Scientist: An arginine in a loop of our target, the DNA starvation/stationary phase protection protein Dps, lies against successive turns of a helix in this 64-residue minibinder.

Target sequence: MDPVYRTREKEPPVATKTEPGKVPGKIPTRNDTPSNGKAVSIGVLQACLVDMADLTNSTKQAHWNVKGSHFYGLHKMFESFYAILNEQTDEIAERAVQLGGIPDGTTETIGATKRIERYDNKLLDGLEHCAALADRYAQMAKELREGIDATDEAGDADTSDLLTQVSREVDKMLWMIEAHLQGKD

Starting binder: NERNRRWALGFIRGLLDPAANILRRSRESGEDSEDDRAGARALVRFAGAYAESVLEREEREARQ

The two are predicted to dock like this:
Amino acid sequence: MDPVYRTREKEPPVATKTEPGKVPGKIPTRNDTPSNGKAVSIGVLQACLVDMADLTNSTKQAHWNVKGSHFYGLHKMFESFYAILNEQTDEIAERAVQLGGIPDGTTETIGATKRIERYDNKLLDGLEHCAALADRYAQMAKELREGIDATDEAGDADTSDLLTQVSREVDKMLWMIEAHLQGKD
Amino acid sequence: NERNRRWALGFIRGLLDPAANILRRSRESGEDSEDDRAGARALVRFAGAYAESVLEREEREARQ
């Protein structure tokens, strides 16, 4: 029995002092991203995670409830977009994990910390869904660009690159949604 | 909405704690580092943008 190792098993001050909306602690890792860059990126990724998750759910809400002459195309397009957003959300969470973060995607945290406005659960008309989603996809894209800038300035080019890739996907989906609103129909 | 506000404030504090730590370490070392200043500035700017967006969301939802 090694006495030194036993005394080092003593934990730091008890972590029972829970703050509402606490940002998860950082787990030690061999990832050599500078420590300041890790801190910035974990916070940015968490903020993006909750809004991406909310956007995924709002897109699925529209997928379930869409009505009107554009029904089939929108029903299938929203389904495709939900799947893309779900994959991108996973990438964001896992990058936070790679940096030693503990992403929090629980329902309570999403609802409490998201920036995107609650989706109108009474919408039916397909073009009304498109307008509501376009506003939300545009806001998400802006938030992703804010994250790109913050992580790049902090020296984490890999996270900035990931968020750039996600931003391009969100821009592509926004284009397809807005195209329904920009015709003379 | 009281719970959401409390949790959002907690998240904002969580973003700002690392900036405070960066500045504290810079003072203790007696040297200013451009990387430390950039990191702290990035965190403050992001936390501000985040807080503004949360306030805008709350204002829109209150008007519904």

Colleague: That is target R115, beside the binder's second helix. All structures and binding outcomes here are computed rather than measured.

Scientist: Binder A42, in helix 2, rests against target E153. What does A42Y do to binding?

Colleague: Predicted binding becomes weaker, so the start remains our working design. The variant has no reliable placement, but tyrosine may be too bulky here.

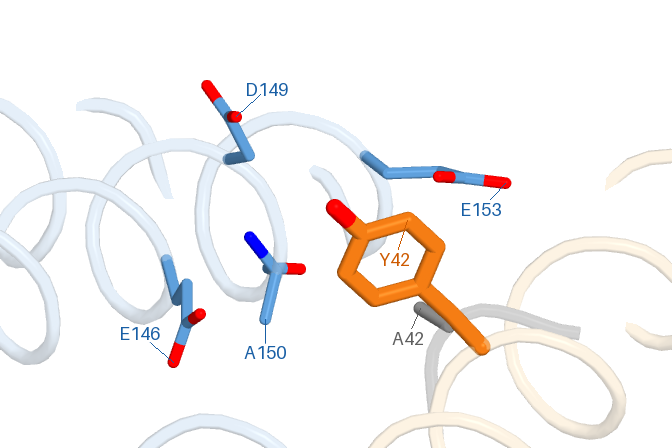
A42Y near target E146, D149, A150 and E153, with the old side chain gray, the new one orange and target residues blue. Only one of the repeated predictions is pictured each time, with dashes for its possible hydrogen bonds; the text goes by what most predictions agree on, which may be fewer bonds.

Scientist: Binder G10, in helix 1, grazes target P20 and G21. Binder R57, in helix 2, hydrogen-bonds to the target's K114 backbone and lies against R115 and I116. Does G10S/R57K help or harm?

Colleague: Neither, really, in the prediction, so it isn't kept. Serine only brushes the target, while lysine preserves arginine's contacts and adds target E117. Another long, positive side chain seems acceptable.

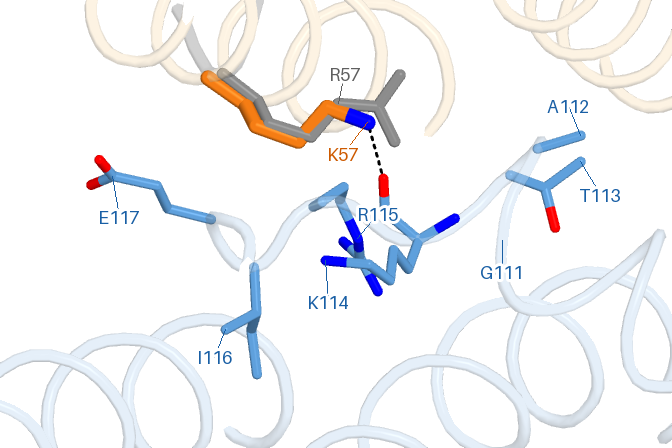
R57K beside target K114, R115, I116 and E117.

Scientist: Binder F46, in helix 2, nestles against target V44, A47 and A150. Is F46T likely to make the binder stickier?

Colleague: No, it is predicted to be far less sticky, and its position is uncertain. Threonine is probably too small and polar to cover that hydrophobic patch.

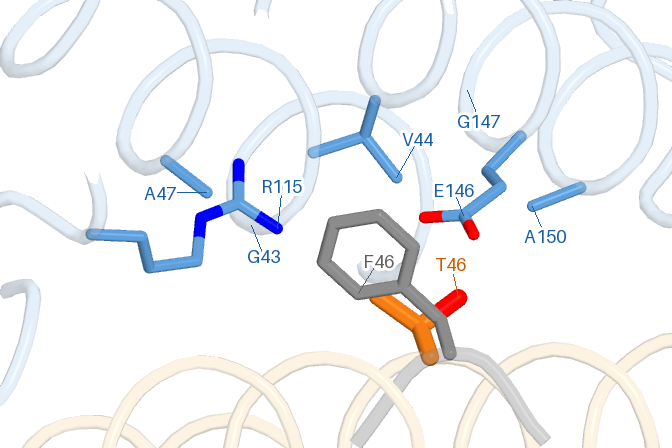
F46T among target V44, A47 and A150.

Scientist: Binder R13, in helix 1, forms a salt bridge with target E19, and binder R57 holds the loop around target K114. Does R13Q/R57Y weaken or strengthen the association?

Colleague: It greatly weakens the modelled association, leaving no trustworthy arrangement. Losing positive charge or crowding the loop with a ring could matter, but this design cannot separate the replacements.

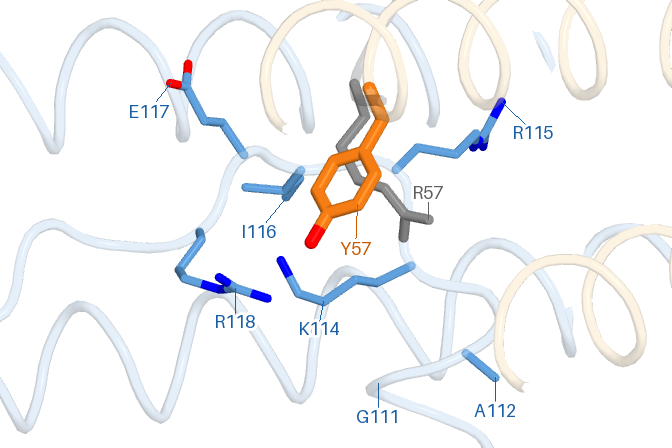
R57Y near target K114, R115, I116 and E117.

Scientist: Binder Y50, in helix 2, leans on target R115 and hydrogen-bonds to the T113 backbone. If I order Y50Q, should I expect better or worse binding?

Colleague: Expect far worse. No clear binding mode emerges. Glutamine can form hydrogen bonds, but probably cannot match tyrosine's reach and flat packing surface.

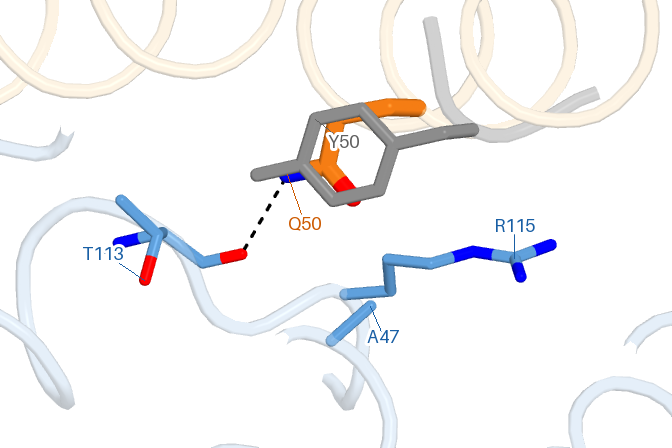
Y50Q beside target A47, T113 and R115.

Scientist: In helix 1, binder R13 pairs with target E19, while binder N21 has no lasting contact. Does R13Q/N21E hold on more tightly?

Colleague: Seemingly not; its predicted grip stays similar, and we keep the start. Neither new residue engages the target steadily. The salt bridge looks dispensable, which casts suspicion on R57Y in the earlier pair.

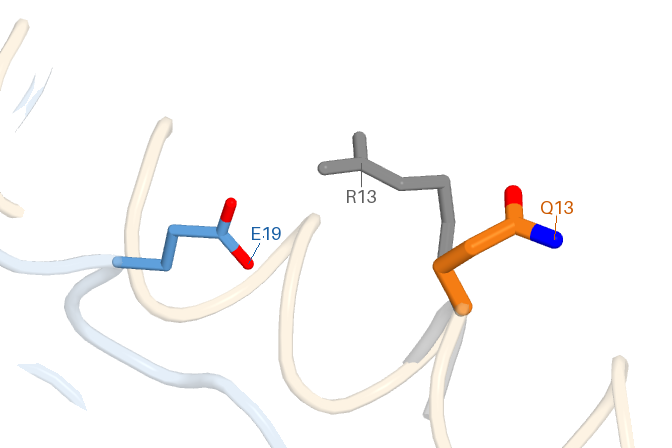
R13Q and target E19.

Scientist: Binder G39, in helix 2, just skims target V40. What consequence does G39S have?

Colleague: Predicted binding becomes much stronger, making this the working design. Serine settles against target N36, while binder A42 gains target A150 and binder F46 gains target E146. Those last contacts also appear in designs that don't improve, so filling a small gap or steadying the helix by replacing flexible glycine seems a likelier explanation.

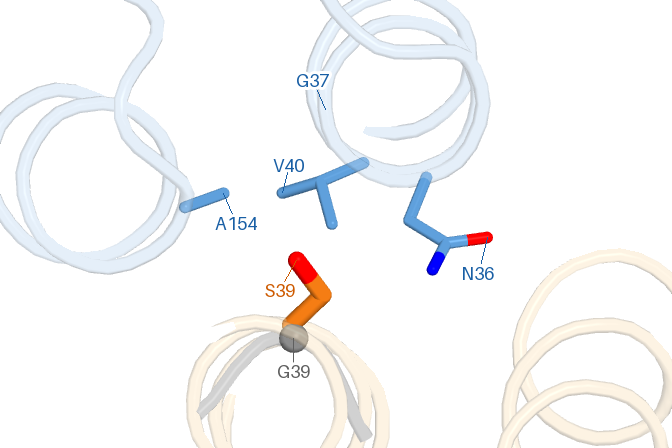
G39S near target N36, G37, V40 and A154.

Scientist: Binder L55 and A62, in helix 2, make no persistent target contact. Tell me plainly whether L55A/A62R helps or harms.

Colleague: It helps predicted binding, and both replacements join the working design. Neither new residue touches the target consistently, so contacts don't explain the gain.

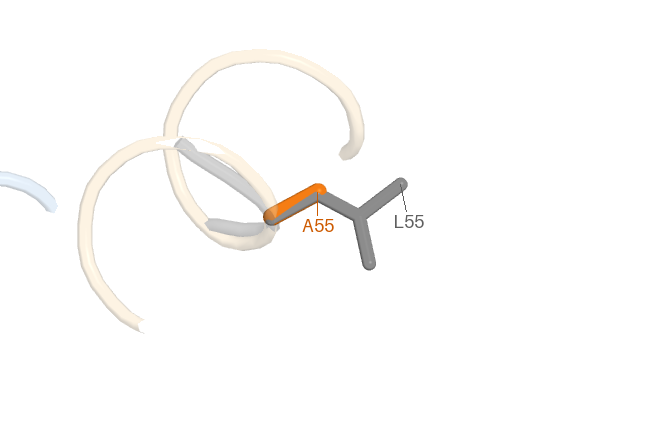
L55A, with no target residue close enough to draw.

Scientist: In helix 1, binder D17 forms a salt bridge with target K22, and binder P18 currently has no stable contact. Is D17E/P18E likely to be stickier?

Colleague: Yes, it is predicted to be stickier, so both carry forward. The K22 bridge goes, but binder E18 meets target A39. Binder Y50 also gains target A47, and binder R60 forms a salt bridge with target E117. Removing proline may improve the helix, though neither replacement is tested alone.

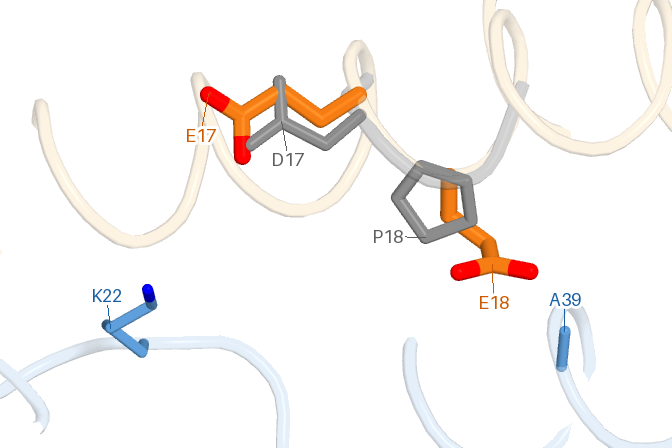
D17E/P18E beside target K22 and A39.

Scientist: Binder F11, in helix 1, contacts target G21, V23, Q46 and A47, with a backbone hydrogen bond to G21. Binder E61, in helix 2, hydrogen-bonds to the target's R118 backbone. Does F11D/E61Y weaken or strengthen the association?

Colleague: It weakens it sharply in the prediction, with no dependable placement. Putting a charge on a largely nonpolar surface is plausibly costly, though E61Y may contribute.

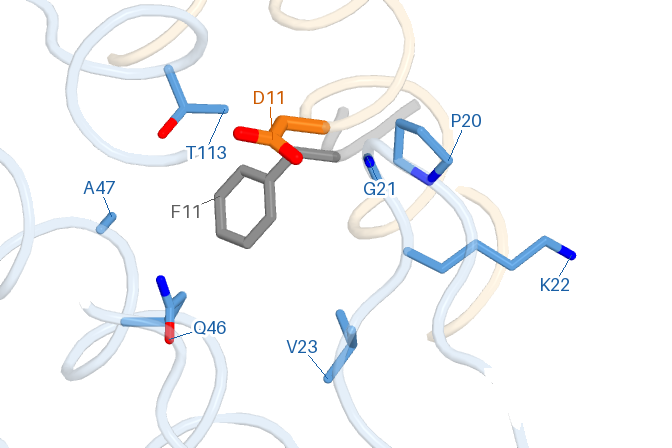
F11D among target G21, V23, Q46 and A47.

Scientist: Binder F46 now covers target V44, A47, E146, G147 and A150. Would F46R bind better or worse than the working design?

Colleague: Far worse; predicted binding drops, and the geometry is unresolved. Despite nearby target E146, the patch appears to want a hydrophobic ring, consistent with the threonine result.

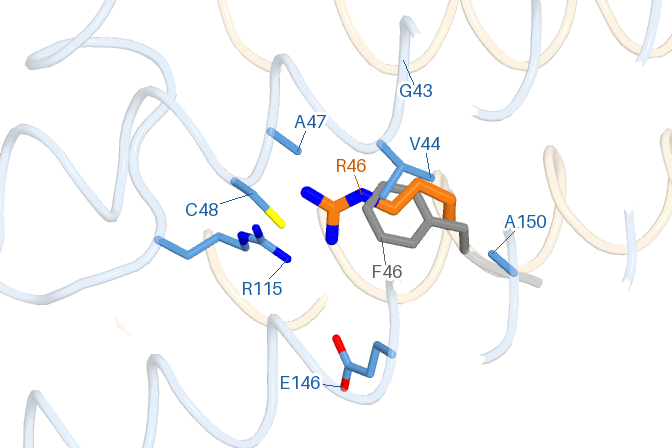
F46R laid onto the earlier design's pose, near target V44, A47, E146 and A150.

Scientist: Binder Y50 sits against target A47 and R115, still bonded to the T113 backbone. Does Y50L hold on more tightly?

Colleague: Seemingly not; its computed grip loosens greatly, and no convincing fit emerges. Leucine lacks both ring and hydroxyl, suggesting that hydrophobicity alone is insufficient.

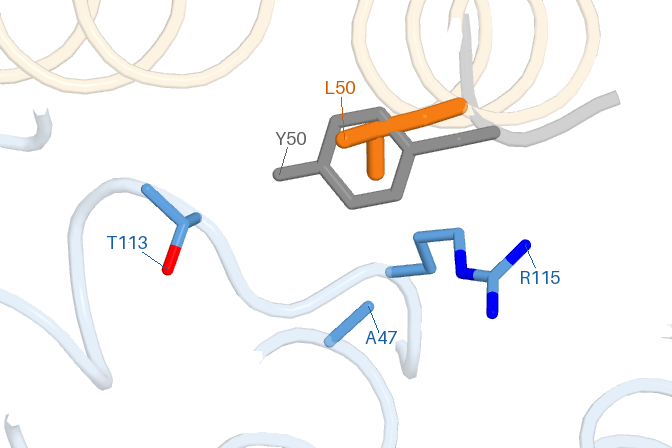
Y50L beside target A47, T113 and R115.

Scientist: Binder F11 spans target G21, V23, Q46 and A47, while binder R25, also in helix 1, hydrogen-bonds to target N36. What does F11E/R25S do?

Colleague: Predicted binding becomes weaker. Glutamate touches only G21, without the backbone bond, and serine lets go of N36. Reduced nonpolar packing probably hurts, but either replacement could contribute.

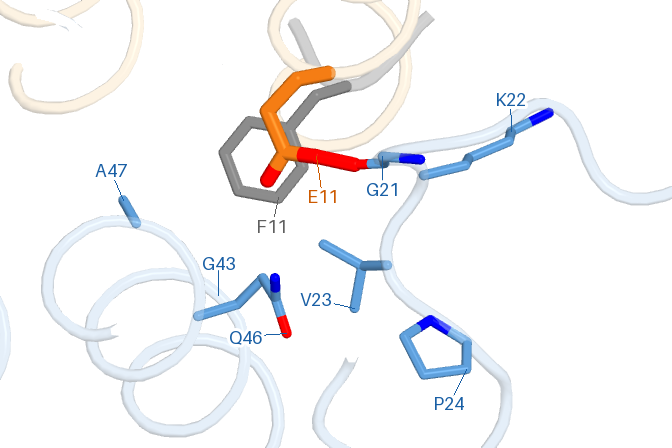
F11E near target G21, V23, Q46 and A47.

Scientist: Binder A49, in helix 2, scarcely reaches target E146. Does A49V help or harm?

Colleague: Neither, really, by prediction, so the working design stands. Valine contacts E146 as binder F46 loses it. Binder E17 bridges to target K22, while binder Q64 loses its hydrogen bond to target R118. These exchanges may cancel out.

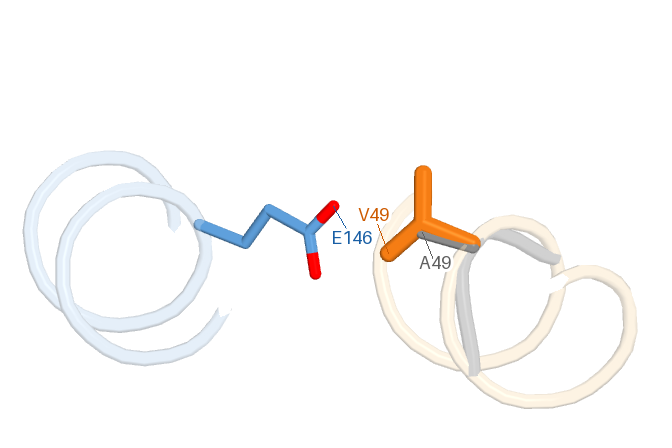
A49V and target E146.

Scientist: Binder W7, in helix 1, lies across target P20, G21, E108, T109 and A112. Binder F46 covers the patch around target V44. Is W7Q/F46A likely to be stickier?

Colleague: No, it is expected to be far less sticky. Glutamine retains only A112, alanine has no steady contact, and binder L15, A42 and Y50 each lose some packing despite gains elsewhere. Removing both rings probably leaves too much surface uncovered, though W7's own share is unknown.

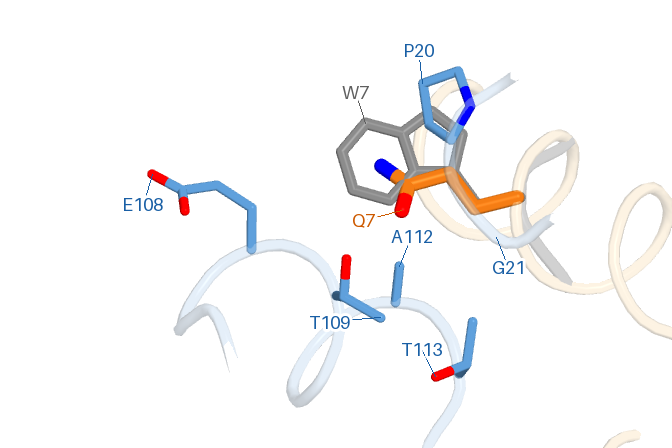
W7Q among target P20, G21, E108, T109 and A112.

Scientist: Binder F11 and Y50 both touch target A47, with the former reaching V23 and the latter T113 and R115. Does F11Q/Y50V weaken or strengthen the association?

Colleague: It greatly weakens the predicted association, and the binder cannot be placed with confidence. Lost aromatic packing would fit the other designs altered at these positions, though the effects aren't separable here.

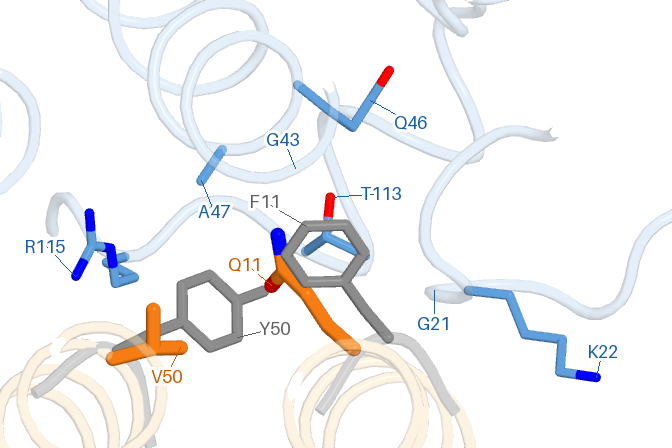
F11Q/Y50V near target G21, Q46, A47, T113 and R115.

Scientist: Which design comes out best overall?

Colleague: The one carrying D17E/P18E/G39S/L55A/A62R. It is predicted to bind far better than the start, with a confidently modelled interface.

Its sequence: NERNRRWALGFIRGLLEEAANILRRSRESGEDSEDDRASARALVRFAGAYAESVAEREERERRQ

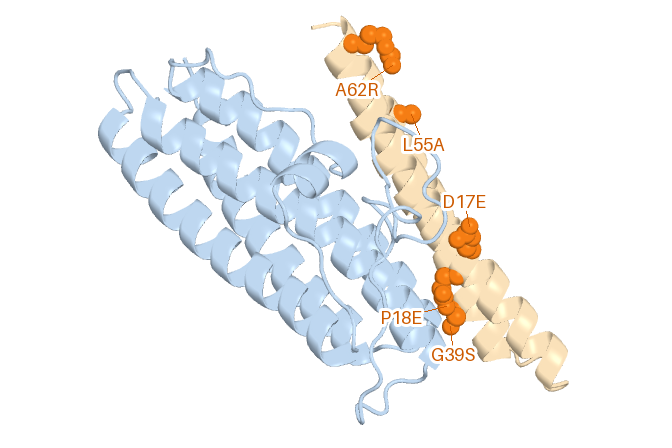
The final complex, with the target pale blue, the binder pale orange and side chains that differ from the start as orange spheres.

Scientist: So what does this target want from a binder?

Colleague: The predictions favor an aromatic core: binder F46 on target V44, A47 and A150, and binder Y50 against target R115, hydrogen-bonded to the T113 backbone. Binder W7 and F11 appear to extend that core, though the evidence comes only from paired replacements.

Around it, they favor serine over glycine at binder position 39, beside target N36, and alanine over bulky tyrosine at binder position 42. Binder position 57 accepts arginine or lysine along the target loop. D17E/P18E and L55A/A62R are favored as pairs, while the salt bridge to target E19 seems optional. Above all, the predictions argue against trading the core rings for smaller, polar or charged side chains.